# Designing a nanobody against HPr

The target is the PTS HPr component phosphorylation site, from Bacillota: MVKRNIVLGNVANVQEFNRICGHMDFDVDLAQGKYLVDAKSIMGIFSLDMEKPLELCANTNDEALIDEKFKAFIQ

The starting nanobody, numbered sequentially rather than by an antibody scheme: QLQLVESGGGLVQAGGSMRLSCAASGSISNAVMGWHRQAPGKQRELVAAIKGDLTAYDDSVKGRFTISRDNTKNTVYLQMNSLKVEDTAVYYCARLVREEGTYALYWGQGTQVTVSS

A model of the two together, with the target as the first chain:
């Protein structure tokens, strides 16, 4: 599992982030505090505080893919 | 107790317009609300979501559909313009409900929208 700290900040970033997640062949989740949500669900992402740090949790071992595809959001 | 009641569906010709309403039994000011649709033989899919002033749309409806809300009436709307036959579906209102460490979606009963050519 690859984990990275990200910030989304606004709806345009949320929609682009979600689009990228939808093209991944593996599960992608977002963690914030005690909450874990499916990153492939826009309503789930909206339940989090998008202006604060989130933890990307990707069910893969491919760190290079995650760093490439999610570069715009990684802190 | 949460209740969602959809209304406004029906038959409309392609190119036409229709507005759906979803009346909620409680405050929607801080709620994540959405519209989903399910066409025959397909899975239920997100159409639009709203939280406060933030909105998001499926690409297939962007520029044609508008989600909005009236917090004084606890009502969410879906304005549908330039309707296509492909928009034919049962439309469901959804509200996100927080549960321990996760969430669930609470659904209305749905309203049928039929777009004829």
């Amino acid at each position: 599992m690859v984990k990275r700290n990200i910030v989304l900040g606004n709806v345009a970033n949320v929609q682009e982030f979600n689009r990228i997640c939808g093209h991944m062949d593996f599960d992608v989740d977002l963690a914030q505090g005690k909450y874990l949500v499916d990153a492939k669900s826009i309503m789930g992402i909206f339940s989090l505080d998008m202006e604060k740090p989130l933890e990307l949790c990707a069910n893969t071992n491919d760190e290079a893919l995650i760093d490439e595809k999610f570069k715009a959001f990684i802190q | 107790q949460l209740q969602l009641v959809e209304s406004g569906g029906g038959l409309v010709q392609a190119g036409g317009s229709m507005r759906l309403s979803c009346a909620a039994s409680g405050s929607i000011s801080n709620a994540v609300m959405g519209w989903h649709r399910q066409a025959p033989g397909k899975q239920r899919e997100l159409v639009a979501a709203i939280k406060g002033d933030l909105t998001a749309y499926d690409d297939s409806v962007k520029g044609r559909f508008t989600i909005s809300r009236d917090n004084t009436k606890n009502t969410v709307y879906l304005q549908m313009n330039s309707l296509k036959v492909e928009d034919t579906a049962v439309y469901y209102c959804a509200r996100l409900v927080r549960e321990e460490g996760t969430y669930a979606l609470y659904w209305g009963q749905g309203t049928q929208v039929t777009v004829s050519s």

All structures and binding effects described here come from computational prediction, not laboratory measurement.

## 1. Gly34Thr and Leu96Tyr

Would you keep or drop a nanobody variant with Gly34Thr in CDR1 and Leu96Tyr in CDR3?

Result: Drop it; predicted binding suffers greatly, and the starting design remains the parent sequence. Gly34 grazes target Met43, while Leu96 rests against target Met43 and Ser47. The variant cannot be placed reliably on the target. Both replacements are larger and may crowd that methionine, but their effects cannot be separated.

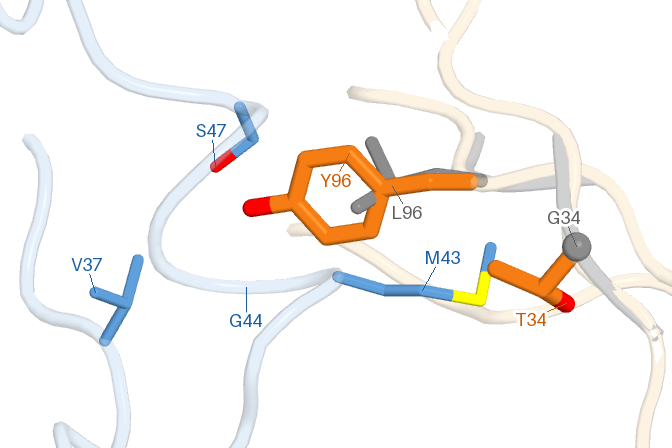
Leu96Tyr and Gly34Thr overlaid on the parent's pose, with old side chains gray, new ones orange, and target Val37, Met43, Gly44 and Ser47 blue. Each close-up shows one of several predicted models, with close polar atoms joined by dashes; the text counts only contacts that most of the models share.

## 2. Arg98Lys

Is Arg98Lys in CDR3 expected to enhance or reduce affinity?

Result: It is expected to do neither, so the parent sequence stays. Like arginine, lysine lies against target Tyr35 and Ser47 and hydrogen-bonds to the serine's backbone. Either long, positively charged side chain seems able to fill this role.

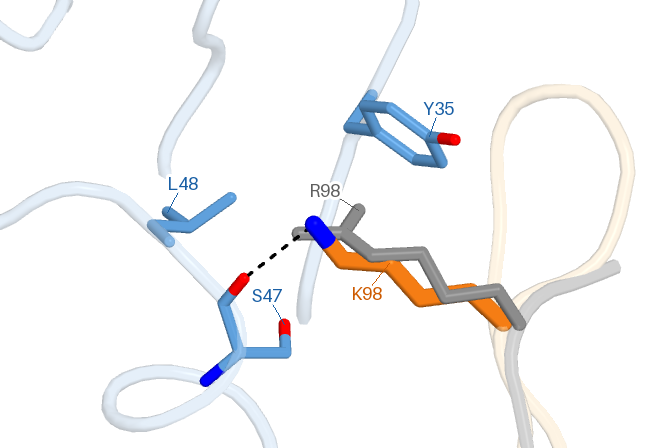
Arg98Lys beside target Tyr35, Ser47 and Leu48.

## 3. Val32Leu, Ala56Val and Gly101Met

Is there any binding penalty from Val32Leu, Ala56Val and Gly101Met, one in each CDR?

Result: Yes, a large predicted penalty. In the parent sequence, Val32 touches target Met43 and Phe46, Ala56 touches target Gln15 and Phe46, and Gly101 forms a backbone-to-backbone hydrogen bond with target Leu36. No dependable complex emerges for the variant. All three changes add bulk, perhaps more than these close contacts allow.

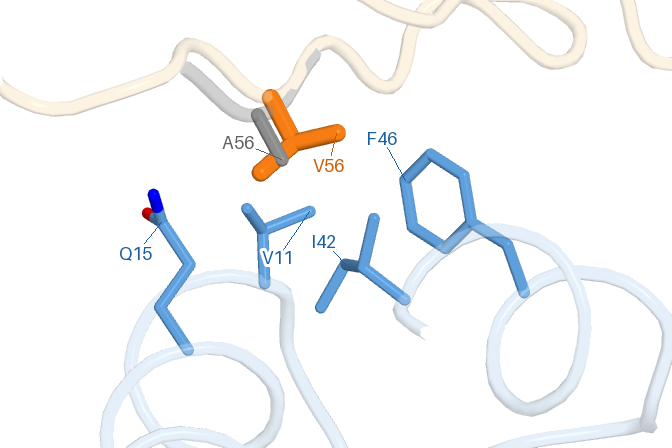
Ala56Val among target Val11, Gln15, Ile42 and Phe46.

## 4. Ala94Leu

Is Ala94Leu in CDR3 likely to hurt the interaction with the target?

Result: Yes, it is predicted to hurt, and alanine stays. The methyl group of Ala94 sits against target Met43. With leucine, the binding arrangement becomes uncertain, which suggests too little room for a larger hydrophobic group.

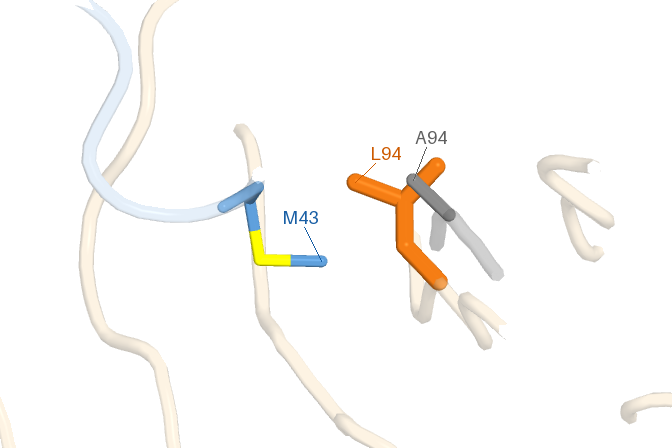
Ala94Leu next to target Met43.

## 5. Lys51Arg

Gain, loss or no change from Lys51Arg in CDR2?

Result: A predicted gain, and this variant becomes the parent sequence. Lys51 leans on target Phe46 and hydrogen-bonds to its backbone. Arginine keeps both interactions and also bonds to the backbone of target Leu48, while binder Val32 gains contact with target Ser47. The broad guanidinium group probably reaches neighbouring carbonyl oxygens more readily than lysine's single amino group.

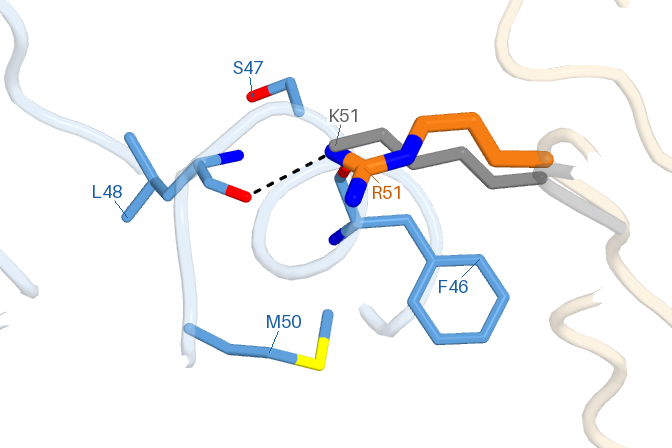
Lys51Arg with target Phe46, Ser47, Leu48 and Met50.

## 6. Arg51Ile, Thr55Met and Tyr103Asn

Would you keep or drop the variant combining Arg51Ile, Thr55Met and Tyr103Asn?

Result: Drop it; modelled binding suffers badly, with no trustworthy placement. Isoleucine cannot supply Arg51's hydrogen bonds to target Phe46 and Leu48. Asparagine lacks the ring of CDR3's Tyr103, which covers target Val37 and Gly44 and bonds to target Ser41. Thr55 in CDR2 only skims the target. Losing arginine is a plausible cause, though it is not isolated here.

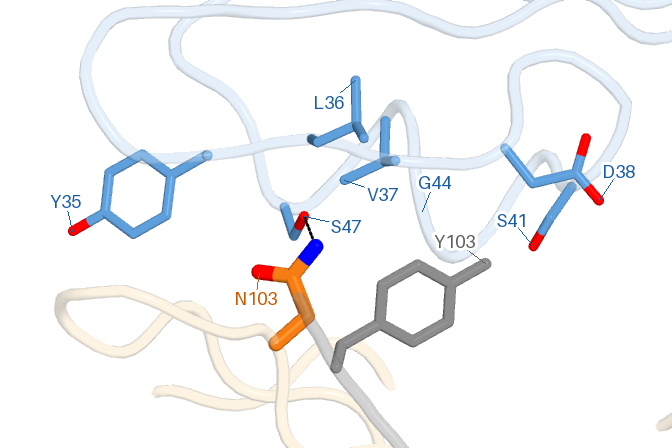
Tyr103Asn near target Val37, Ser41, Gly44 and their neighbours.

## 7. Tyr57Asp

Should Tyr57Asp in CDR2 raise or lower affinity?

Result: It is expected to lower it, so tyrosine stays. The backbone of Tyr57 hydrogen-bonds to target Gln15, whereas Asp57 hardly reaches that residue. A side chain can influence where its backbone sits, and tyrosine may help hold this stretch in position.

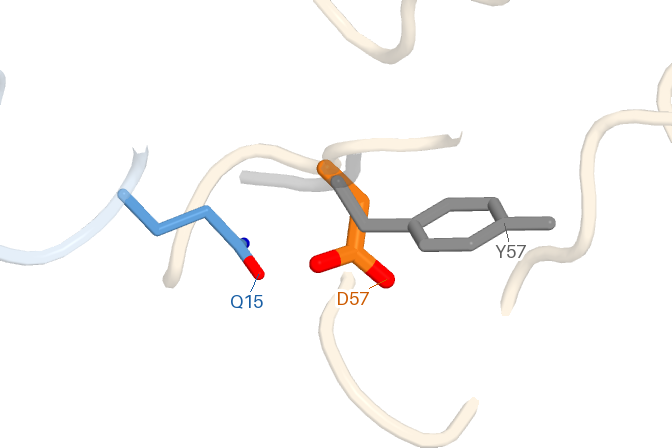
Tyr57Asp beside target Gln15.

## 8. Arg98Leu, Glu100Gly and Thr102Arg

Any binding penalty from Arg98Leu, Glu100Gly and Thr102Arg, all in CDR3?

Result: None; the prediction is a bonus, and all three enter the parent sequence. Leu98 still meets target Tyr35 but gives up arginine's packing and hydrogen bond with target Ser47. Position 100 has no lasting contact before or after, and position 102 loses a faint one with target Leu36.

Elsewhere, Leu96 shifts from target Ser47 to Gly44, Gly101 loses its bond to target Leu36, and Tyr103 bonds to the backbone of target Asp38 instead of to Ser41. These contacts do not explain the improvement; altered loop flexibility or charge may contribute.

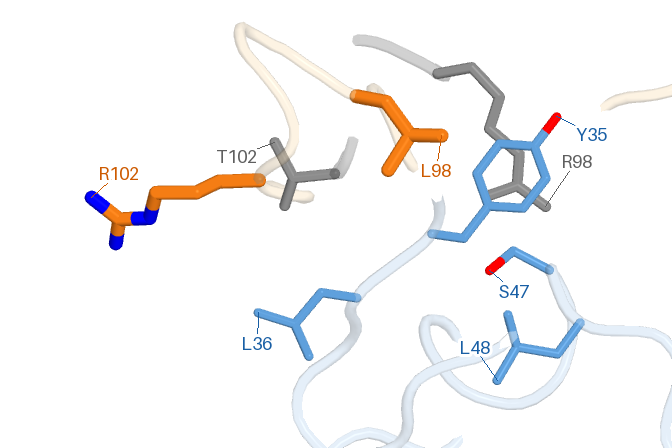
Arg98Leu and Thr102Arg with target Tyr35, Leu36, Ser47 and Leu48.

## 9. Thr55Asp, Gly101Tyr and Tyr103Trp

Are Thr55Asp, Gly101Tyr and Tyr103Trp likely to harm the interaction?

Result: Yes, computed binding weakens, and the variant is set aside. Asp55, like threonine, only brushes target Val11 and Phe46. Tyr101 restores the backbone bond to target Leu36. Trp103 keeps target Val37 but exchanges Gly44 and Asp38 for Tyr35 and Ser47, hydrogen-bonding to the latter. The new contacts do not account for the loss, which might reflect the added negative charge or strain in CDR3.

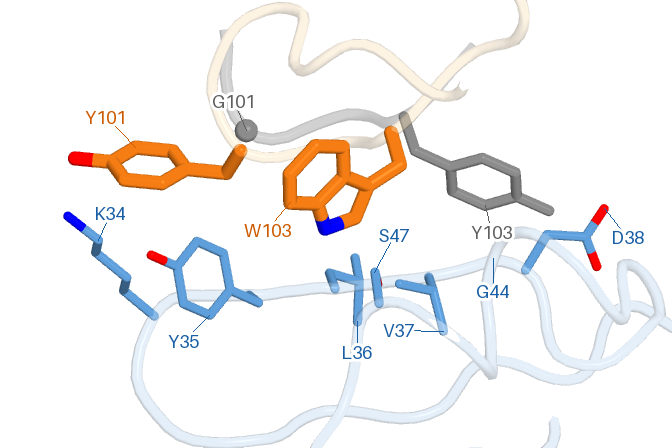
Tyr103Trp and Gly101Tyr near target Tyr35, Leu36, Val37 and Ser47.

## 10. Arg51Met and Thr55Leu

Gain, loss or no change from Arg51Met with Thr55Leu?

Result: A large predicted loss, leaving the complex poorly defined. Methionine is long and flexible but cannot donate Arg51's hydrogen bond to the backbone of target Phe46. Since Thr55 makes only marginal contact, position 51 is the likelier cause, although both changed together.

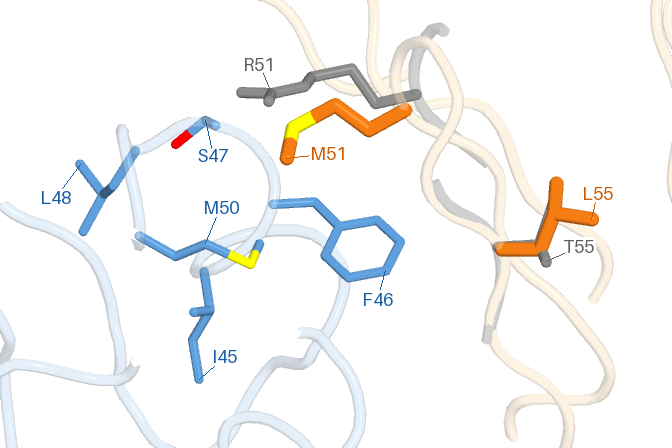
Arg51Met and Thr55Leu overlaid on the parent's pose, near target Phe46, Ser47 and Leu48.

## 11. Met33Thr, Ala49Leu and Leu54Trp

Would you keep or drop Met33Thr in CDR1 combined with Ala49Leu and Leu54Trp in CDR2?

Result: Drop them; predicted binding falls sharply. Met33 scarcely meets target Met43, but Ala49 and Leu54 both press on target Phe46, with Leu54 also reaching target Val11 and Met50. The variant has no convincing fit, possibly because two enlarged side chains overfill the space around the phenylalanine.

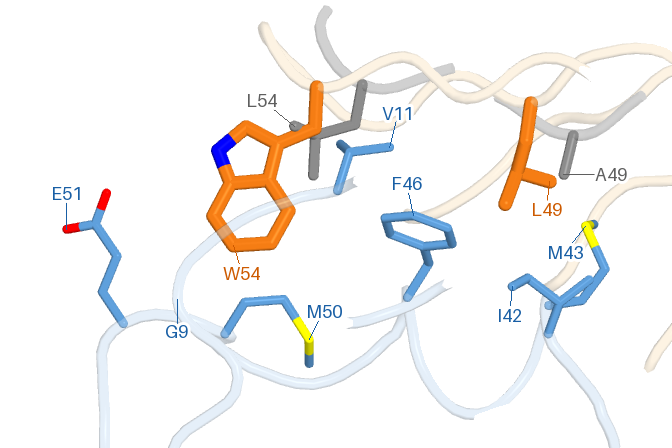
Leu54Trp and Ala49Leu among target Val11, Met43, Phe46 and Met50.

## 12. Asn30Gly, Arg51Lys and Tyr103Ile

Are Asn30Gly, Arg51Lys and Tyr103Ile together expected to enhance or reduce affinity?

Result: They are expected to reduce it, and none is kept. Position 30 in CDR1 has no stable target contact either way. Lys51 retains the interactions with target Phe46, while Ile103 keeps target Val37 but loses Gly44 and Asp38. Ala94 also parts from target Met43, and Leu96 moves from target Gly44 to Ser47. Reversing the favourable change of variant 5 plausibly contributes.

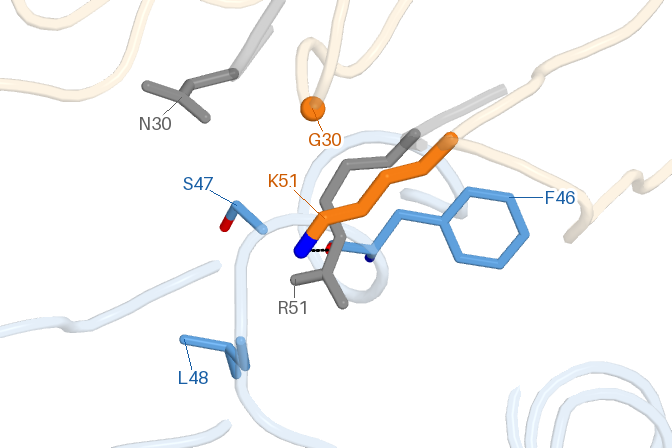
Arg51Lys and Asn30Gly, shown with target Phe46, Ser47 and Leu48.

## 13. Tyr103Trp

Any binding penalty from Tyr103Trp alone?

Result: None is predicted, and no bonus either, so tyrosine stays. Tryptophan rests on target Val37, Asp38 and Ser41, giving up the contact with target Gly44 and the hydrogen bond to Asp38. Either the new packing compensates, or those interactions contribute little.

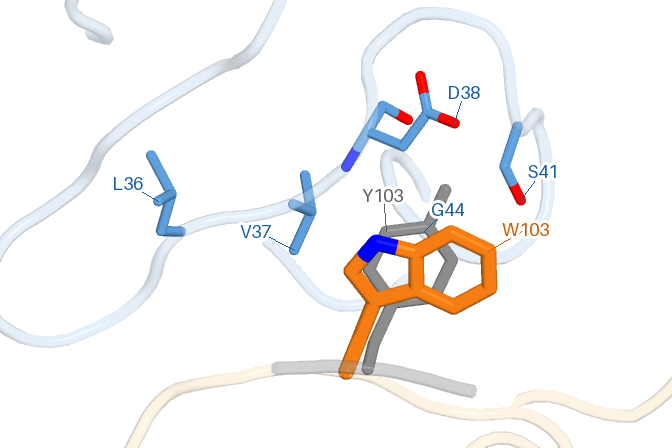
Tyr103Trp beside target Val37, Asp38, Ser41 and Gly44.

## 14. Arg51Ser

Could you say whether Arg51Ser is likely to hurt the interaction?

Result: Yes, it is predicted to hurt severely. Serine still touches target Phe46 but loses the hydrogen bond to its backbone, presumably for lack of reach. A new contact between Tyr103 and target Ser47 does not compensate. This single change isolates position 51 and suggests that it needs a long, positively charged hydrogen-bond donor.

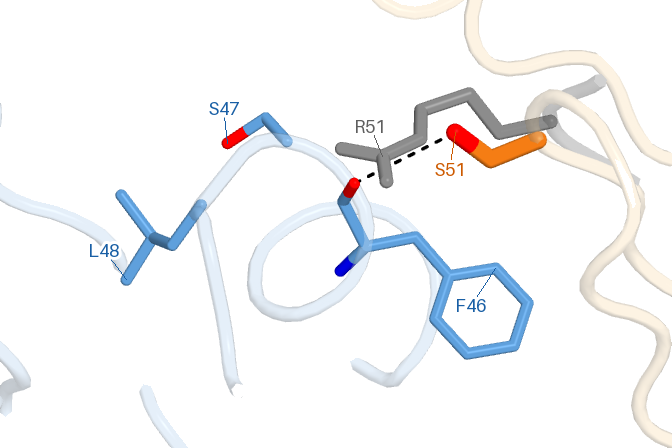
Arg51Ser with target Phe46, Ser47 and Leu48.

## 15. Ala49Phe, Tyr57Gln and Tyr103Ala

Gain, loss or no change from Ala49Phe, Tyr57Gln and Tyr103Ala?

Result: A steep loss in modelled binding, with no reliable structure for the complex. In the parent sequence, Ala49 abuts target Phe46, Tyr57 bonds to target Gln15, and Tyr103 engages target Val37, Gly44 and Asp38. As in variant 11, bulk at position 49 may obstruct the fit, but this combination cannot assign the blame.

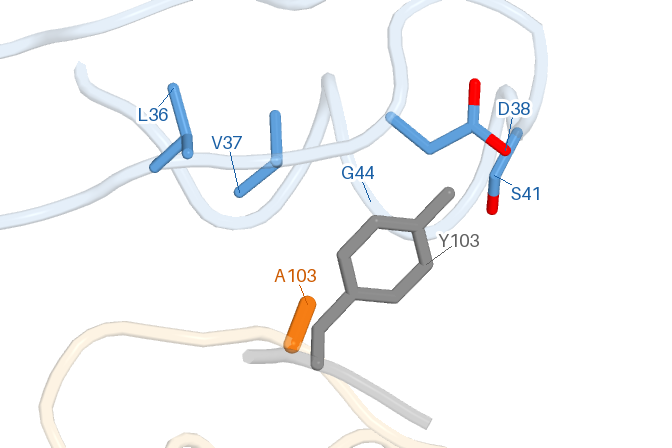
Tyr103Ala near target Val37, Asp38, Ser41 and Gly44.

## 16. Met33Tyr, Leu54Glu and Tyr103Ile

Would you keep or drop the variant with Met33Tyr, Leu54Glu and Tyr103Ile?

Result: Drop it; computed binding is far poorer and the nanobody's placement is unclear. Glu54 puts a charge where leucine meets the hydrophobic target residues Val11, Phe46 and Met50, a likely mismatch. The ring added at position 33, near target Met43, and the ring removed at position 103 may also matter.

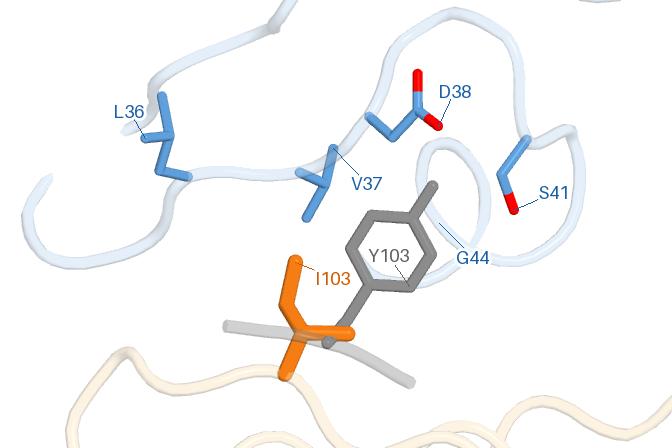
Tyr103Ile with target Leu36, Val37, Asp38, Ser41 and Gly44.

## 17. Thr55Ile and Tyr103Ala

Should Thr55Ile with Tyr103Ala raise or lower affinity?

Result: The pair is expected to raise it, and both join the parent sequence. Ile55, like threonine, only grazes target Val11 and Phe46. Ala103 gives up tyrosine's packing and hydrogen bond, just brushing target Leu36 and Val37. Meanwhile, Leu98 gains target Ser47, Gly101 regains its backbone bond to target Leu36, and Leu96 loses target Gly44. Removing the ring may let CDR3 settle differently, but neither change can be credited alone.

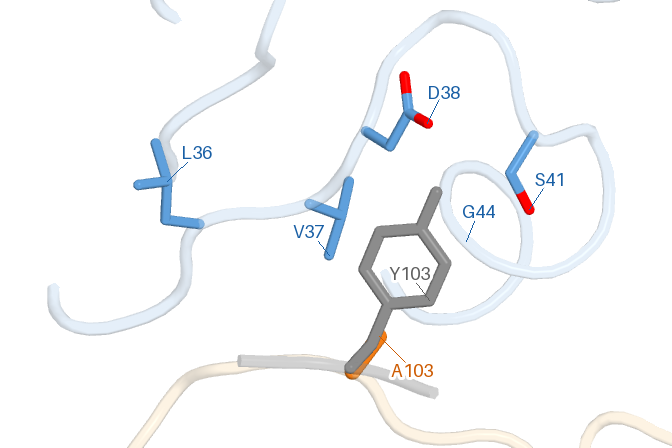
Tyr103Ala beside target Leu36, Val37, Asp38, Ser41 and Gly44.

## 18. Arg51Met, Ile55Leu and Ala56Thr

Any binding penalty from Arg51Met, Ile55Leu and Ala56Thr?

Result: Yes, a heavy predicted penalty, without a credible bound arrangement. Arg51 now lies against target Phe46 and Ser47 and bonds to both backbones, bonds that methionine cannot provide. Threonine may also crowd the spot where Ala56 meets target Gln15 and Phe46, while Ile55 has little direct contact to lose.

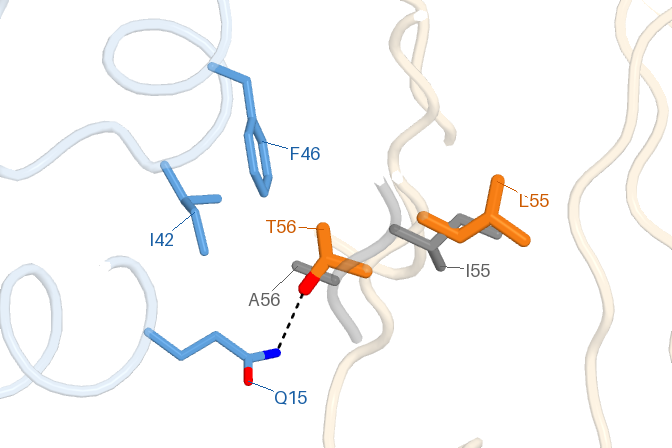
Ala56Thr and Ile55Leu with target Gln15, Ile42 and Phe46.

## 19. Leu96Ala

Is Leu96Ala likely to hurt the interaction?

Result: No, predicted binding stays about the same, and the parent sequence is retained. Alanine still touches target Met43, and Ala103 gains firmer contact with target Val37. Leucine's extra carbons appear dispensable in this setting.

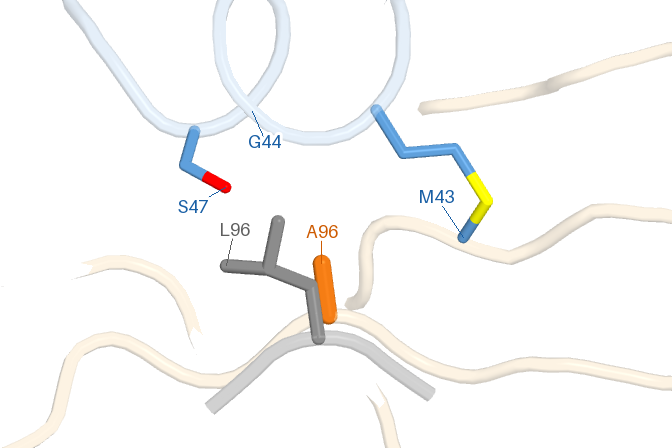
Leu96Ala near target Met43, Gly44 and Ser47.

## What this target wants from a binder

The best design is variant 17, predicted to bind far better than the starting nanobody. It carries Lys51Arg, Thr55Ile, Arg98Leu, Glu100Gly, Thr102Arg and Tyr103Ala.

Its sequence is: QLQLVESGGGLVQAGGSMRLSCAASGSISNAVMGWHRQAPGKQRELVAAIRGDLIAYDDSVKGRFTISRDNTKNTVYLQMNSLKVEDTAVYYCARLVLEGGRAALYWGQGTQVTVSS

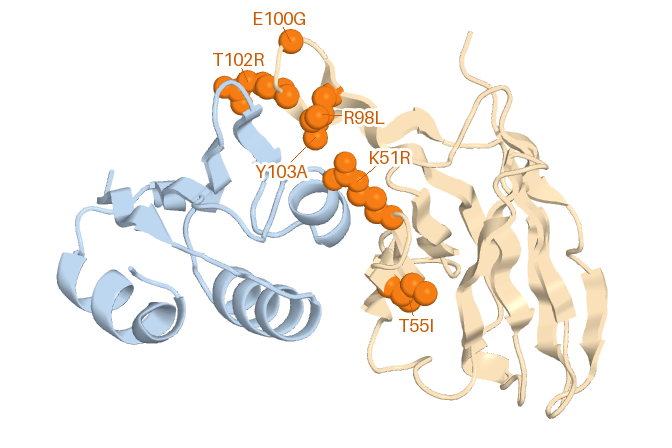
The final complex, with the target pale blue, the binder pale orange, and side chains that differ from the start as orange spheres.

The predictions favour a close hydrophobic fit around target Met43 and Phe46. Binder Val32, framework Leu46, Ala94, Leu96 and Leu105 surround the methionine, while binder Val32, Ala49, Leu54 and Ala56 meet the phenylalanine. Small side chains appear best at binder positions 49, 56 and 94, although only position 94 is tested alone.

The clearest polar preference is arginine at binder position 51, donating hydrogen bonds to the target backbone around Phe46. Lysine fares less well, and every variant with an uncharged residue there fares far worse. The backbones of binder Tyr57 and Gly101 add bonds to target Gln15 and Leu36, respectively. Parts of CDR3 are more permissive: position 96 accepts alanine, position 98 can meet target Tyr35 with a basic or aliphatic side chain, and position 103 need not be aromatic.

The predictions argue against replacing binder Arg51, putting aspartate at position 57, adding bulk around target Met43 and Phe46 and, more tentatively, placing a negative charge at binder position 54.